The target is a bacterial DUF488 domain-containing protein.

Target sequence: MHIHTISAYETSAEEFFKRLVDWKVDLVVDTRLKNTNQLAGFTKRDDLAYFVEELVHARYVHDKLFAPAPTMMERYIHGNIGWDAYADAYREDMREREAVPQFFDRYGDCESVALVGTATRSRRSHVEVLAEMLEEFQKE

Starting nanobody, numbered sequentially along the chain: EVQLVESGGGLVQPGRSLTLSCAASGFTFSTALLGWYRQAPGKQRELVAAILGDLTAYADSVKGRFTISRDNAKNSIYLQMNSLRPEDTALYYCAANLRSFGPGYWGQGTQVTVSS

In silico complex, binder last:
Amino acid sequence: MHIHTISAYETSAEEFFKRLVDWKVDLVVDTRLKNTNQLAGFTKRDDLAYFVEELVHARYVHDKLFAPAPTMMERYIHGNIGWDAYADAYREDMREREAVPQFFDRYGDCESVALVGTATRSRRSHVEVLAEMLEEFQKE
Amino acid sequence: EVQLVESGGGLVQPGRSLTLSCAASGFTFSTALLGWYRQAPGKQRELVAAILGDLTAYADSVKGRFTISRDNAKNSIYLQMNSLRPEDTALYYCAANLRSFGPGYWGQGTQVTVSS
């Protein structure tokens, strides 16, 4: 399984969907806690699902199992903790949830997966950590 | 300034055809996600068709009847509507999404009424 990460922020529509097409994605996993914001544009859940399915011809799922805990995300976004502390907390939270085995139980038949996260120019996203954990599991 | 101007709406009989046009300005046309939405009275606005480069998408209710197309030289998109039905009656909007997060841009709309 090839694991890709893509951000819901700071990309053009062309760049976003072209990457999904170029990666030959068959599954998009939206890992955001909230994806119904009116300002989300084409990354609002229903619109994103429609465009992934009809433009890219891939499956779309919104799976909150992989979403960061709201409290830790808020502390990171507001600068109360740095990336290393946030990444460690997210990794530990994913272990406690048994998220990686469940990912492969749910999606193990897919060949190319894009994880939708929340990175910006100044802020990293939990999907970097999730992608690392998924890749580590595949290596055993 | 982003502008989207629809034209081509009107009153038509069921089974007839109509072509909508949308002229765009104020942004890079070739890289935008462009589309047609419609809103009938008392209904939520719904996506009808979208185009991004050579990729196209259609709502199930219009597949096989409607065709979206683009002309980059004229900065325009079109909606060819064939086999029109009364339930296609709506205010049709041209829309543009330029970025993954940010406002969508909308035209003023053009009315399509399908009535016998």

All structures and effects here come from computed models and comparisons between them, not from measurement.

The first candidate, G102A, adds a methyl group to a CDR3 glycine whose backbone hydrogen-bonds to that of target Leu39. When it is introduced into the starting nanobody, which serves as the baseline, predicted binding is essentially unchanged. Ala102 loses the bond and only grazes target Gln38, suggesting that the bond contributes little. Glycine stays.

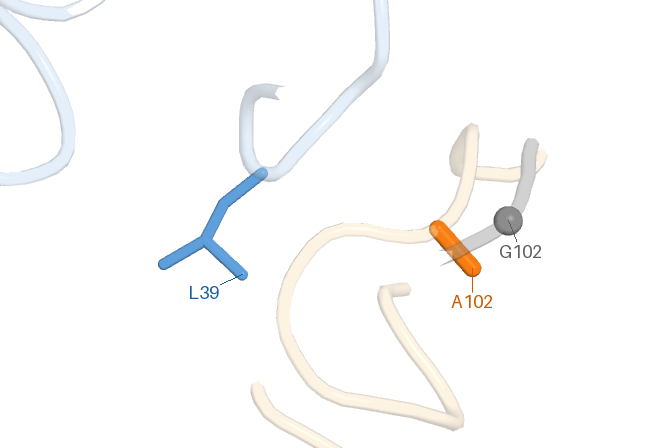
G102A beside target Leu39, with the old side chain in gray, the new one in orange and the target in blue. Throughout, dashed lines are the polar contacts of just the one model drawn; a bond that most other predictions lack is treated as absent in the text.

L33Y replaces a CDR1 leucine that rests against target Phe42 and Phe51. The predicted consequence for complex formation is a loss. Tyr33 cannot be placed reliably, but its hydroxyl may be costly to bury among these nonpolar rings. The baseline keeps leucine.

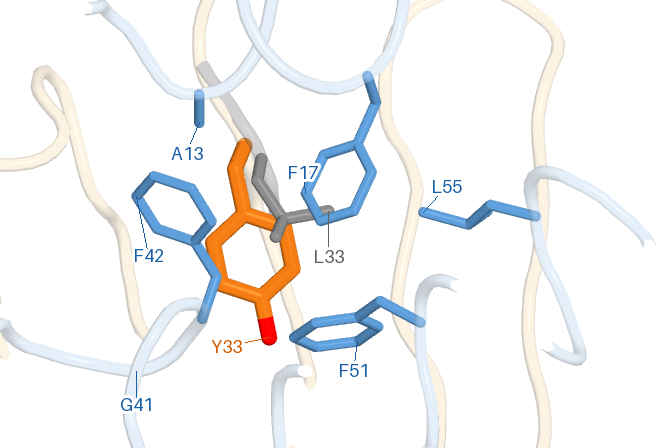
L33Y among target residues including Phe17, Phe42 and Phe51.

R99Y exchanges a CDR3 arginine that brushes target Glu10 through Ala13 and Phe42. The mutation seems to leave modelled affinity intact and is not adopted. Tyr99 makes similarly faint contacts, omitting Glu10, so neither the charge nor the ring appears to find a useful partner.

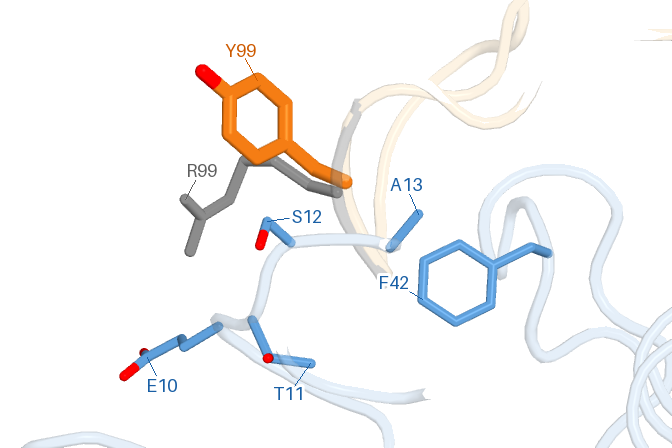
R99Y beside target Glu10 through Ala13 and Phe42.

L55V shortens the binder's Leu55, a CDR2 residue that packs against the target's own Leu55. With valine in place, predicted binding falls, and leucine is retained. The variant has no dependable pose; plausibly the shorter side chain cannot reach the target helix.

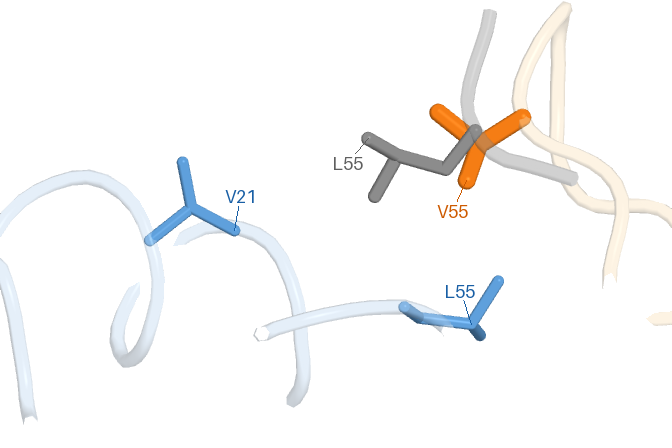
The binder's L55V with target Val21 and Leu55.

L55I alters the same leucine-to-leucine contact while preserving side-chain volume. The modelled interaction with the target suffers, and the baseline stands. The pose is again uncertain. Isoleucine and valine both branch next to the backbone, which suggests that leucine's shape matters here as well as its hydrophobicity.

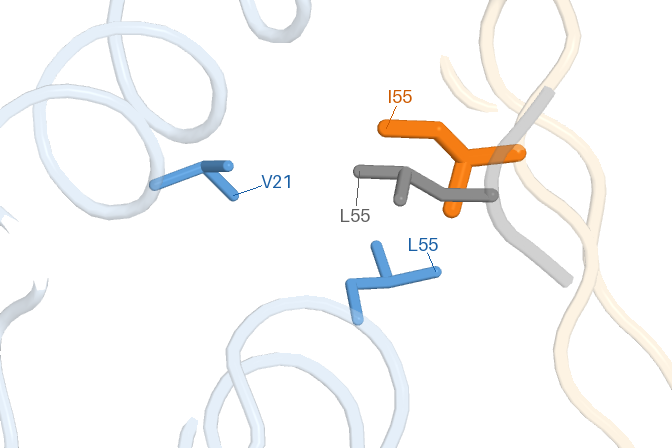
The binder's L55I with target Val21 and Leu55.

L33P/S100T changes two loops. Binder Leu33 lies against target Phe42 and Phe51, while Ser100 hydrogen-bonds to target Ala8, Glu10, Thr11 and Thr43 and packs against Thr11 and Phe42. When the pair enters the baseline, predicted binding is weakened, so neither is kept. No reliable arrangement emerges. Proline may distort the backbone, or threonine may crowd the polar network, but the effects cannot be separated.

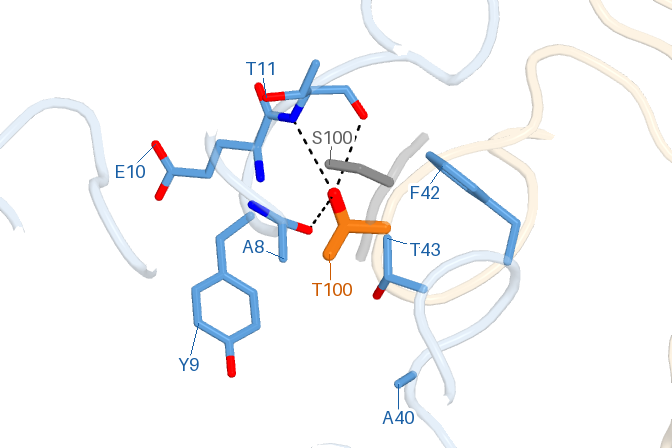
S100T with target Ala8 through Thr11, Phe42 and Thr43.

S30Y/L52Y introduces two large rings. Ser30 in CDR1 only skims target Glu14, whereas Leu52 in CDR2 sits against target Ala13, Glu14 and Phe17. The computed result is a loss of binding, and both are dropped. The geometry is unresolved; Tyr52 may be too bulky for its place against the helix, though Tyr30 could also be responsible.

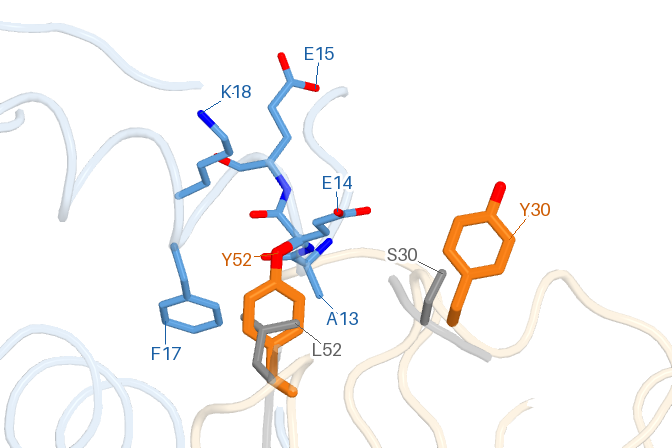
S30Y/L52Y near target Ala13, Glu14, Glu15, Phe17 and Lys18.

T31Y enlarges a CDR1 threonine that leans on target Glu14. It appears to leave predicted affinity where it was, and threonine stays. Tyr31 still meets Glu14, while binder Ala50 loses contact with target Phe51. The ring gains no new partner, which may be why its extra surface brings nothing.

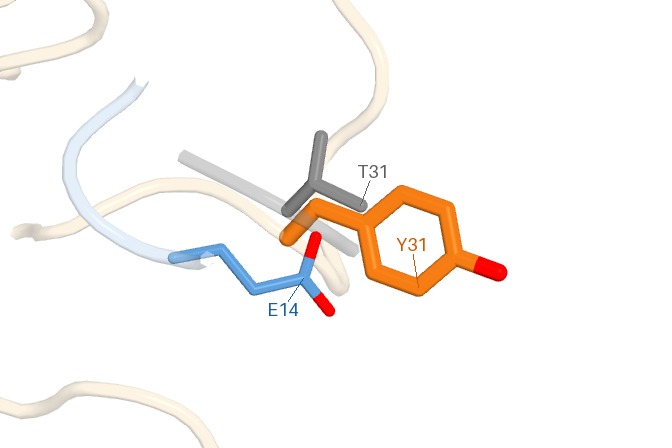
T31Y beside target Glu14.

L52D puts a carboxylate where leucine contacts target Ala13, Glu14 and Phe17. With aspartate in place, expected binding falls, and the candidate is set aside. No trustworthy pose is available, but a negative charge is probably ill suited to a site between a phenyl ring and a glutamate.

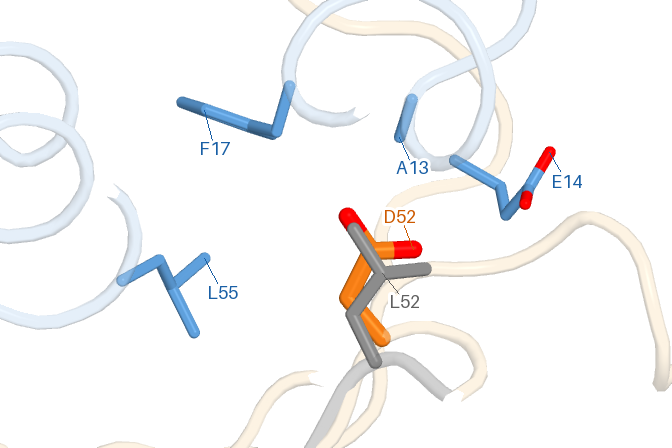
L52D with target Ala13, Glu14, Phe17 and Leu55.

L52V offers those same three target residues a smaller hydrocarbon side chain. The predicted interaction benefits, and this candidate becomes the baseline. Val52 preserves all three contacts, and others appear: binder Leu33 with target Phe17, binder Leu55 with target Val21, and binder Trp106 with target Gly41. A compact nonpolar residue probably lets the surrounding surfaces settle closer, a reading consistent with the tyrosine and aspartate results.

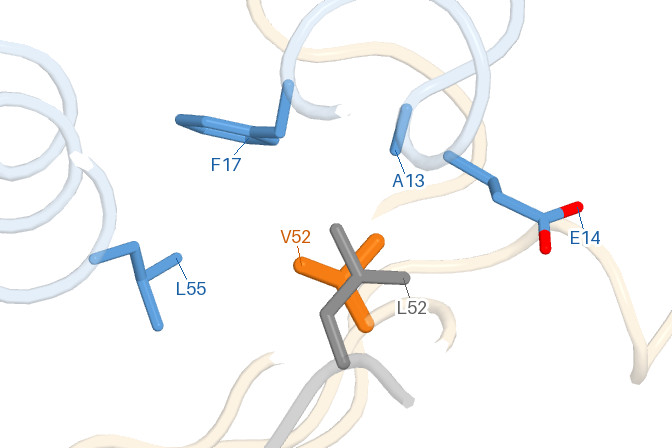
L52V with target Ala13, Glu14, Phe17 and Leu55.

S100V follows. In the current baseline CDR3 sits differently, and Ser100 rests against target Phe16 without its earlier hydrogen bonds. When valine is introduced, modelled binding improves, and the mutation is carried forward. Val100 nestles among target Ala13, Phe16, Phe17, Leu39 and Leu48, while binder Leu33 shifts from target Phe17 to Leu39. The likely gain comes from replacing an unpartnered hydroxyl with hydrocarbon in a nonpolar pocket.

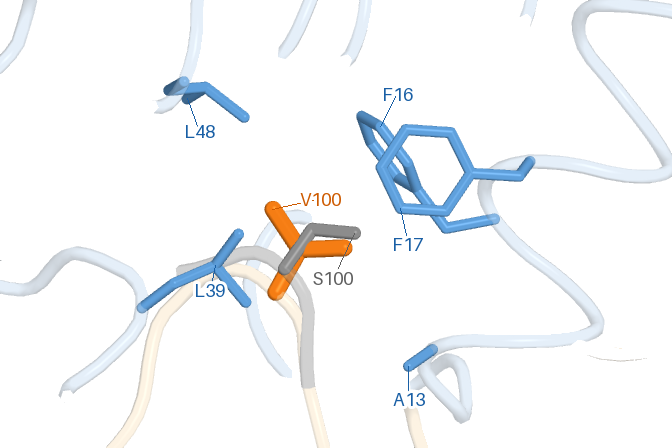
S100V among target Ala13, Phe16, Phe17, Leu39 and Leu48.

R99S removes an arginine that now hydrogen-bonds to the backbone of target Tyr9 and Thr11. It makes no real difference to predicted complex formation, and arginine remains. Ser99 merely brushes target Thr11 through Ala13. Binder Leu33, Asn97 and Val100 lose their packing against target Leu39, while Asn97 gains target Phe42. The arginine's bonds may be worth little more than the bonds to water they replace.

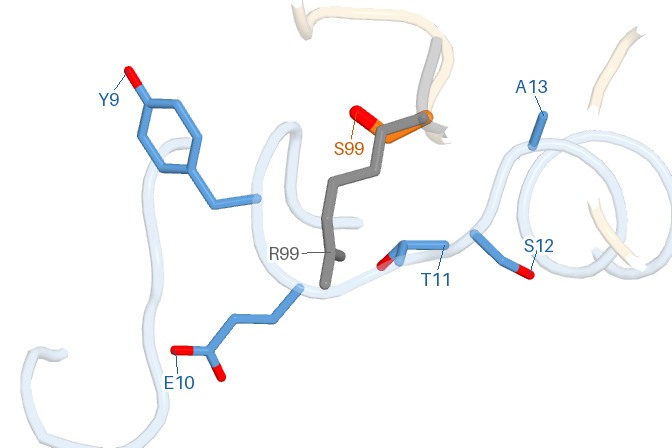
R99S beside target Tyr9 through Ala13.

F101D substitutes a small acid for a CDR3 ring that contacts target Ala8, Phe16, Arg32, Leu48 and Val116. It seems to leave computed affinity intact and is not adopted. Asp101 packs against target Ala8 and Tyr9 and forms a backbone hydrogen bond with Ala8. Nearby, binder Arg99 trades its hydrogen bonds for packing against target Glu10 and Thr11. Such rearrangement may compensate, but the contacts do not fully explain why the ring is dispensable.

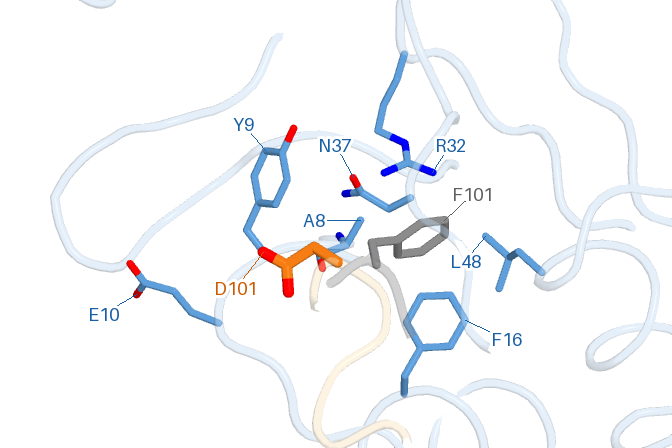
F101D with target residues including Ala8, Tyr9, Phe16, Arg32 and Leu48.

A32L/A57D replaces two binder alanines: Ala32 scarcely reaches target Ala13, and Ala57 lies against target Glu54 and Leu55. With both in place, predicted binding falls, and the baseline is unchanged. Leu32 remains marginal. Asp57 hydrogen-bonds to target Tyr50 but brings its negative charge close to Glu54, and binder Thr31, Val100 and Phe101 each give up some packing, although the latter two find new partners. Repulsion is a plausible cause, but neither mutation is tested alone.

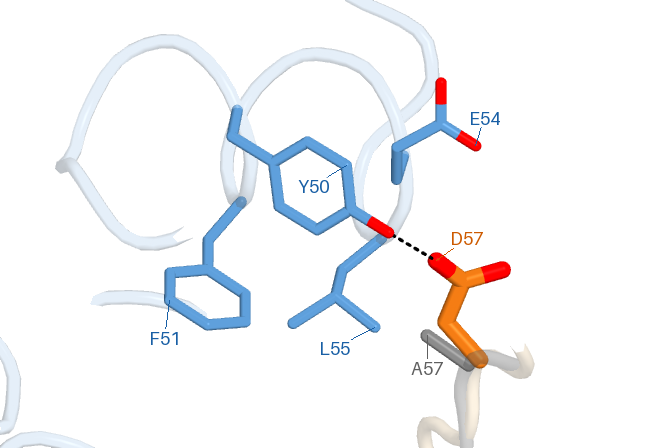
A57D with target Tyr50, Phe51, Glu54 and Leu55.

G102A returns in a setting where the glycine only skims target Asn37 and Gln38. The modelled interaction is essentially unaffected, so glycine stays. Ala102 lightly touches target Gln38 and Leu39, and binder Arg99 loses its bond to target Thr11. The position appears to have room for a methyl group but little use for one.

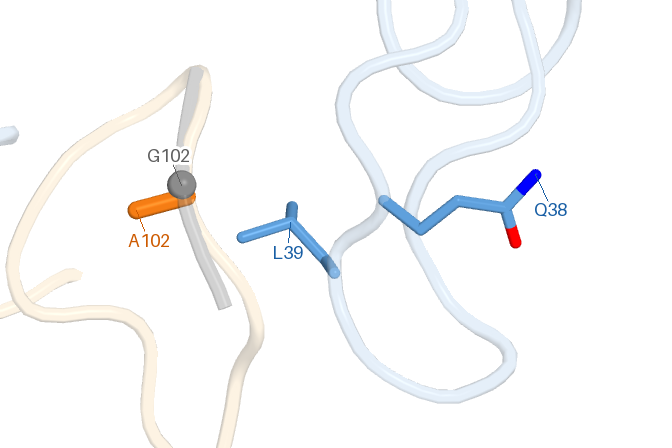
G102A beside target Gln38 and Leu39.

L33N/V100L alters binder Leu33, which contacts target Leu39, and Val100, which occupies the pocket of target Ala13, Phe16, Phe17, Leu39 and Leu48. When both are introduced, predicted binding is greatly weakened, and the pair is discarded. The complex cannot be modelled with confidence. A polar amide may disrupt the nonpolar contact, leucine may overfill the pocket, or both may happen together.

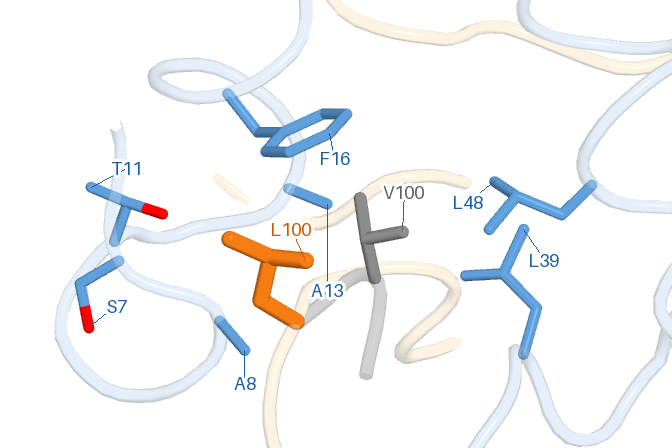
V100L laid onto the earlier design's pose, with target residues including Ala13, Phe16, Leu39 and Leu48.

T31L/L33F enlarges two CDR1 residues. Thr31 meets target Glu14 through packing and a backbone hydrogen bond, and Leu33 rests on target Leu39. The predicted consequence for complex formation is a gain, and both mutations join the baseline. Leu31 packs against target Ser12 and makes backbone hydrogen bonds with Ala13 and Glu14, while Phe33 spans target Phe17, Leu39 and Phe51. Binder Asn97 gains a bond to the backbone of target Gln38, though Val52 loses target Ala13 and Arg99 its bond to target Thr11. A ring without tyrosine's hydroxyl plausibly suits this aromatic patch, but the credit belongs to the pair.

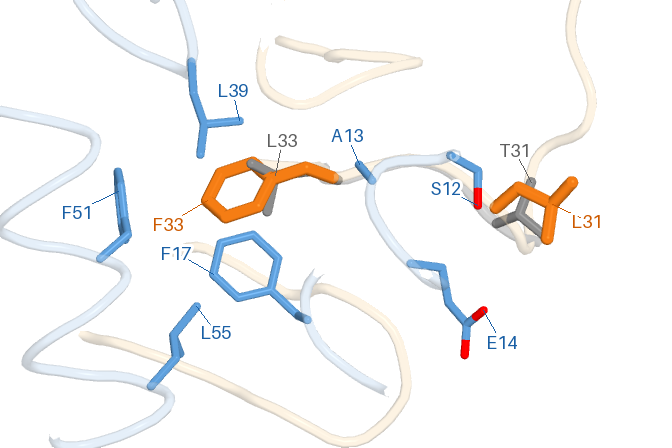
T31L/L33F with target Ser12 through Glu14, Phe17, Leu39 and Phe51.

The best design overall carries T31L/L33F/L52V/S100V. It has a confidently modelled interface and ranks far above the starting nanobody in predicted binding.

Its sequence is: EVQLVESGGGLVQPGRSLTLSCAASGFTFSLAFLGWYRQAPGKQRELVAAIVGDLTAYADSVKGRFTISRDNAKNSIYLQMNSLRPEDTALYYCAANLRVFGPGYWGQGTQVTVSS

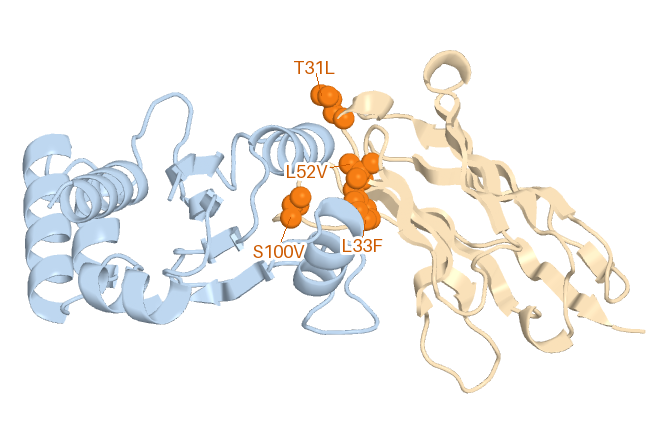
The whole final complex, with the target in pale blue, the binder in pale orange and the side chains that differ from the start as orange spheres.

The predictions favor a binder that covers the target's nonpolar surface around Phe16, Phe17, Leu39, Leu48 and Phe51 with closely fitted hydrophobic side chains. The clearest evidence supports compact valines at binder positions 52 and 100. Position 55 prefers leucine to either valine or isoleucine, and phenylalanine at 33 is favored in company with leucine at 31. Framework Tyr37 and Leu47 extend the packing, while binder residues 31, 97, 98 and 99 hydrogen-bond to the target's backbone. Positions 99, 101 and 102 tolerate the mutations tried, despite the extensive contacts of Phe101.

The models disfavor tyrosine at binder position 33 and aspartate at 52. Less certainly, because the evidence comes from paired mutations, they also argue against proline or asparagine at 33, a large ring at 52, leucine at 100, and an acid at 57 facing target Glu54.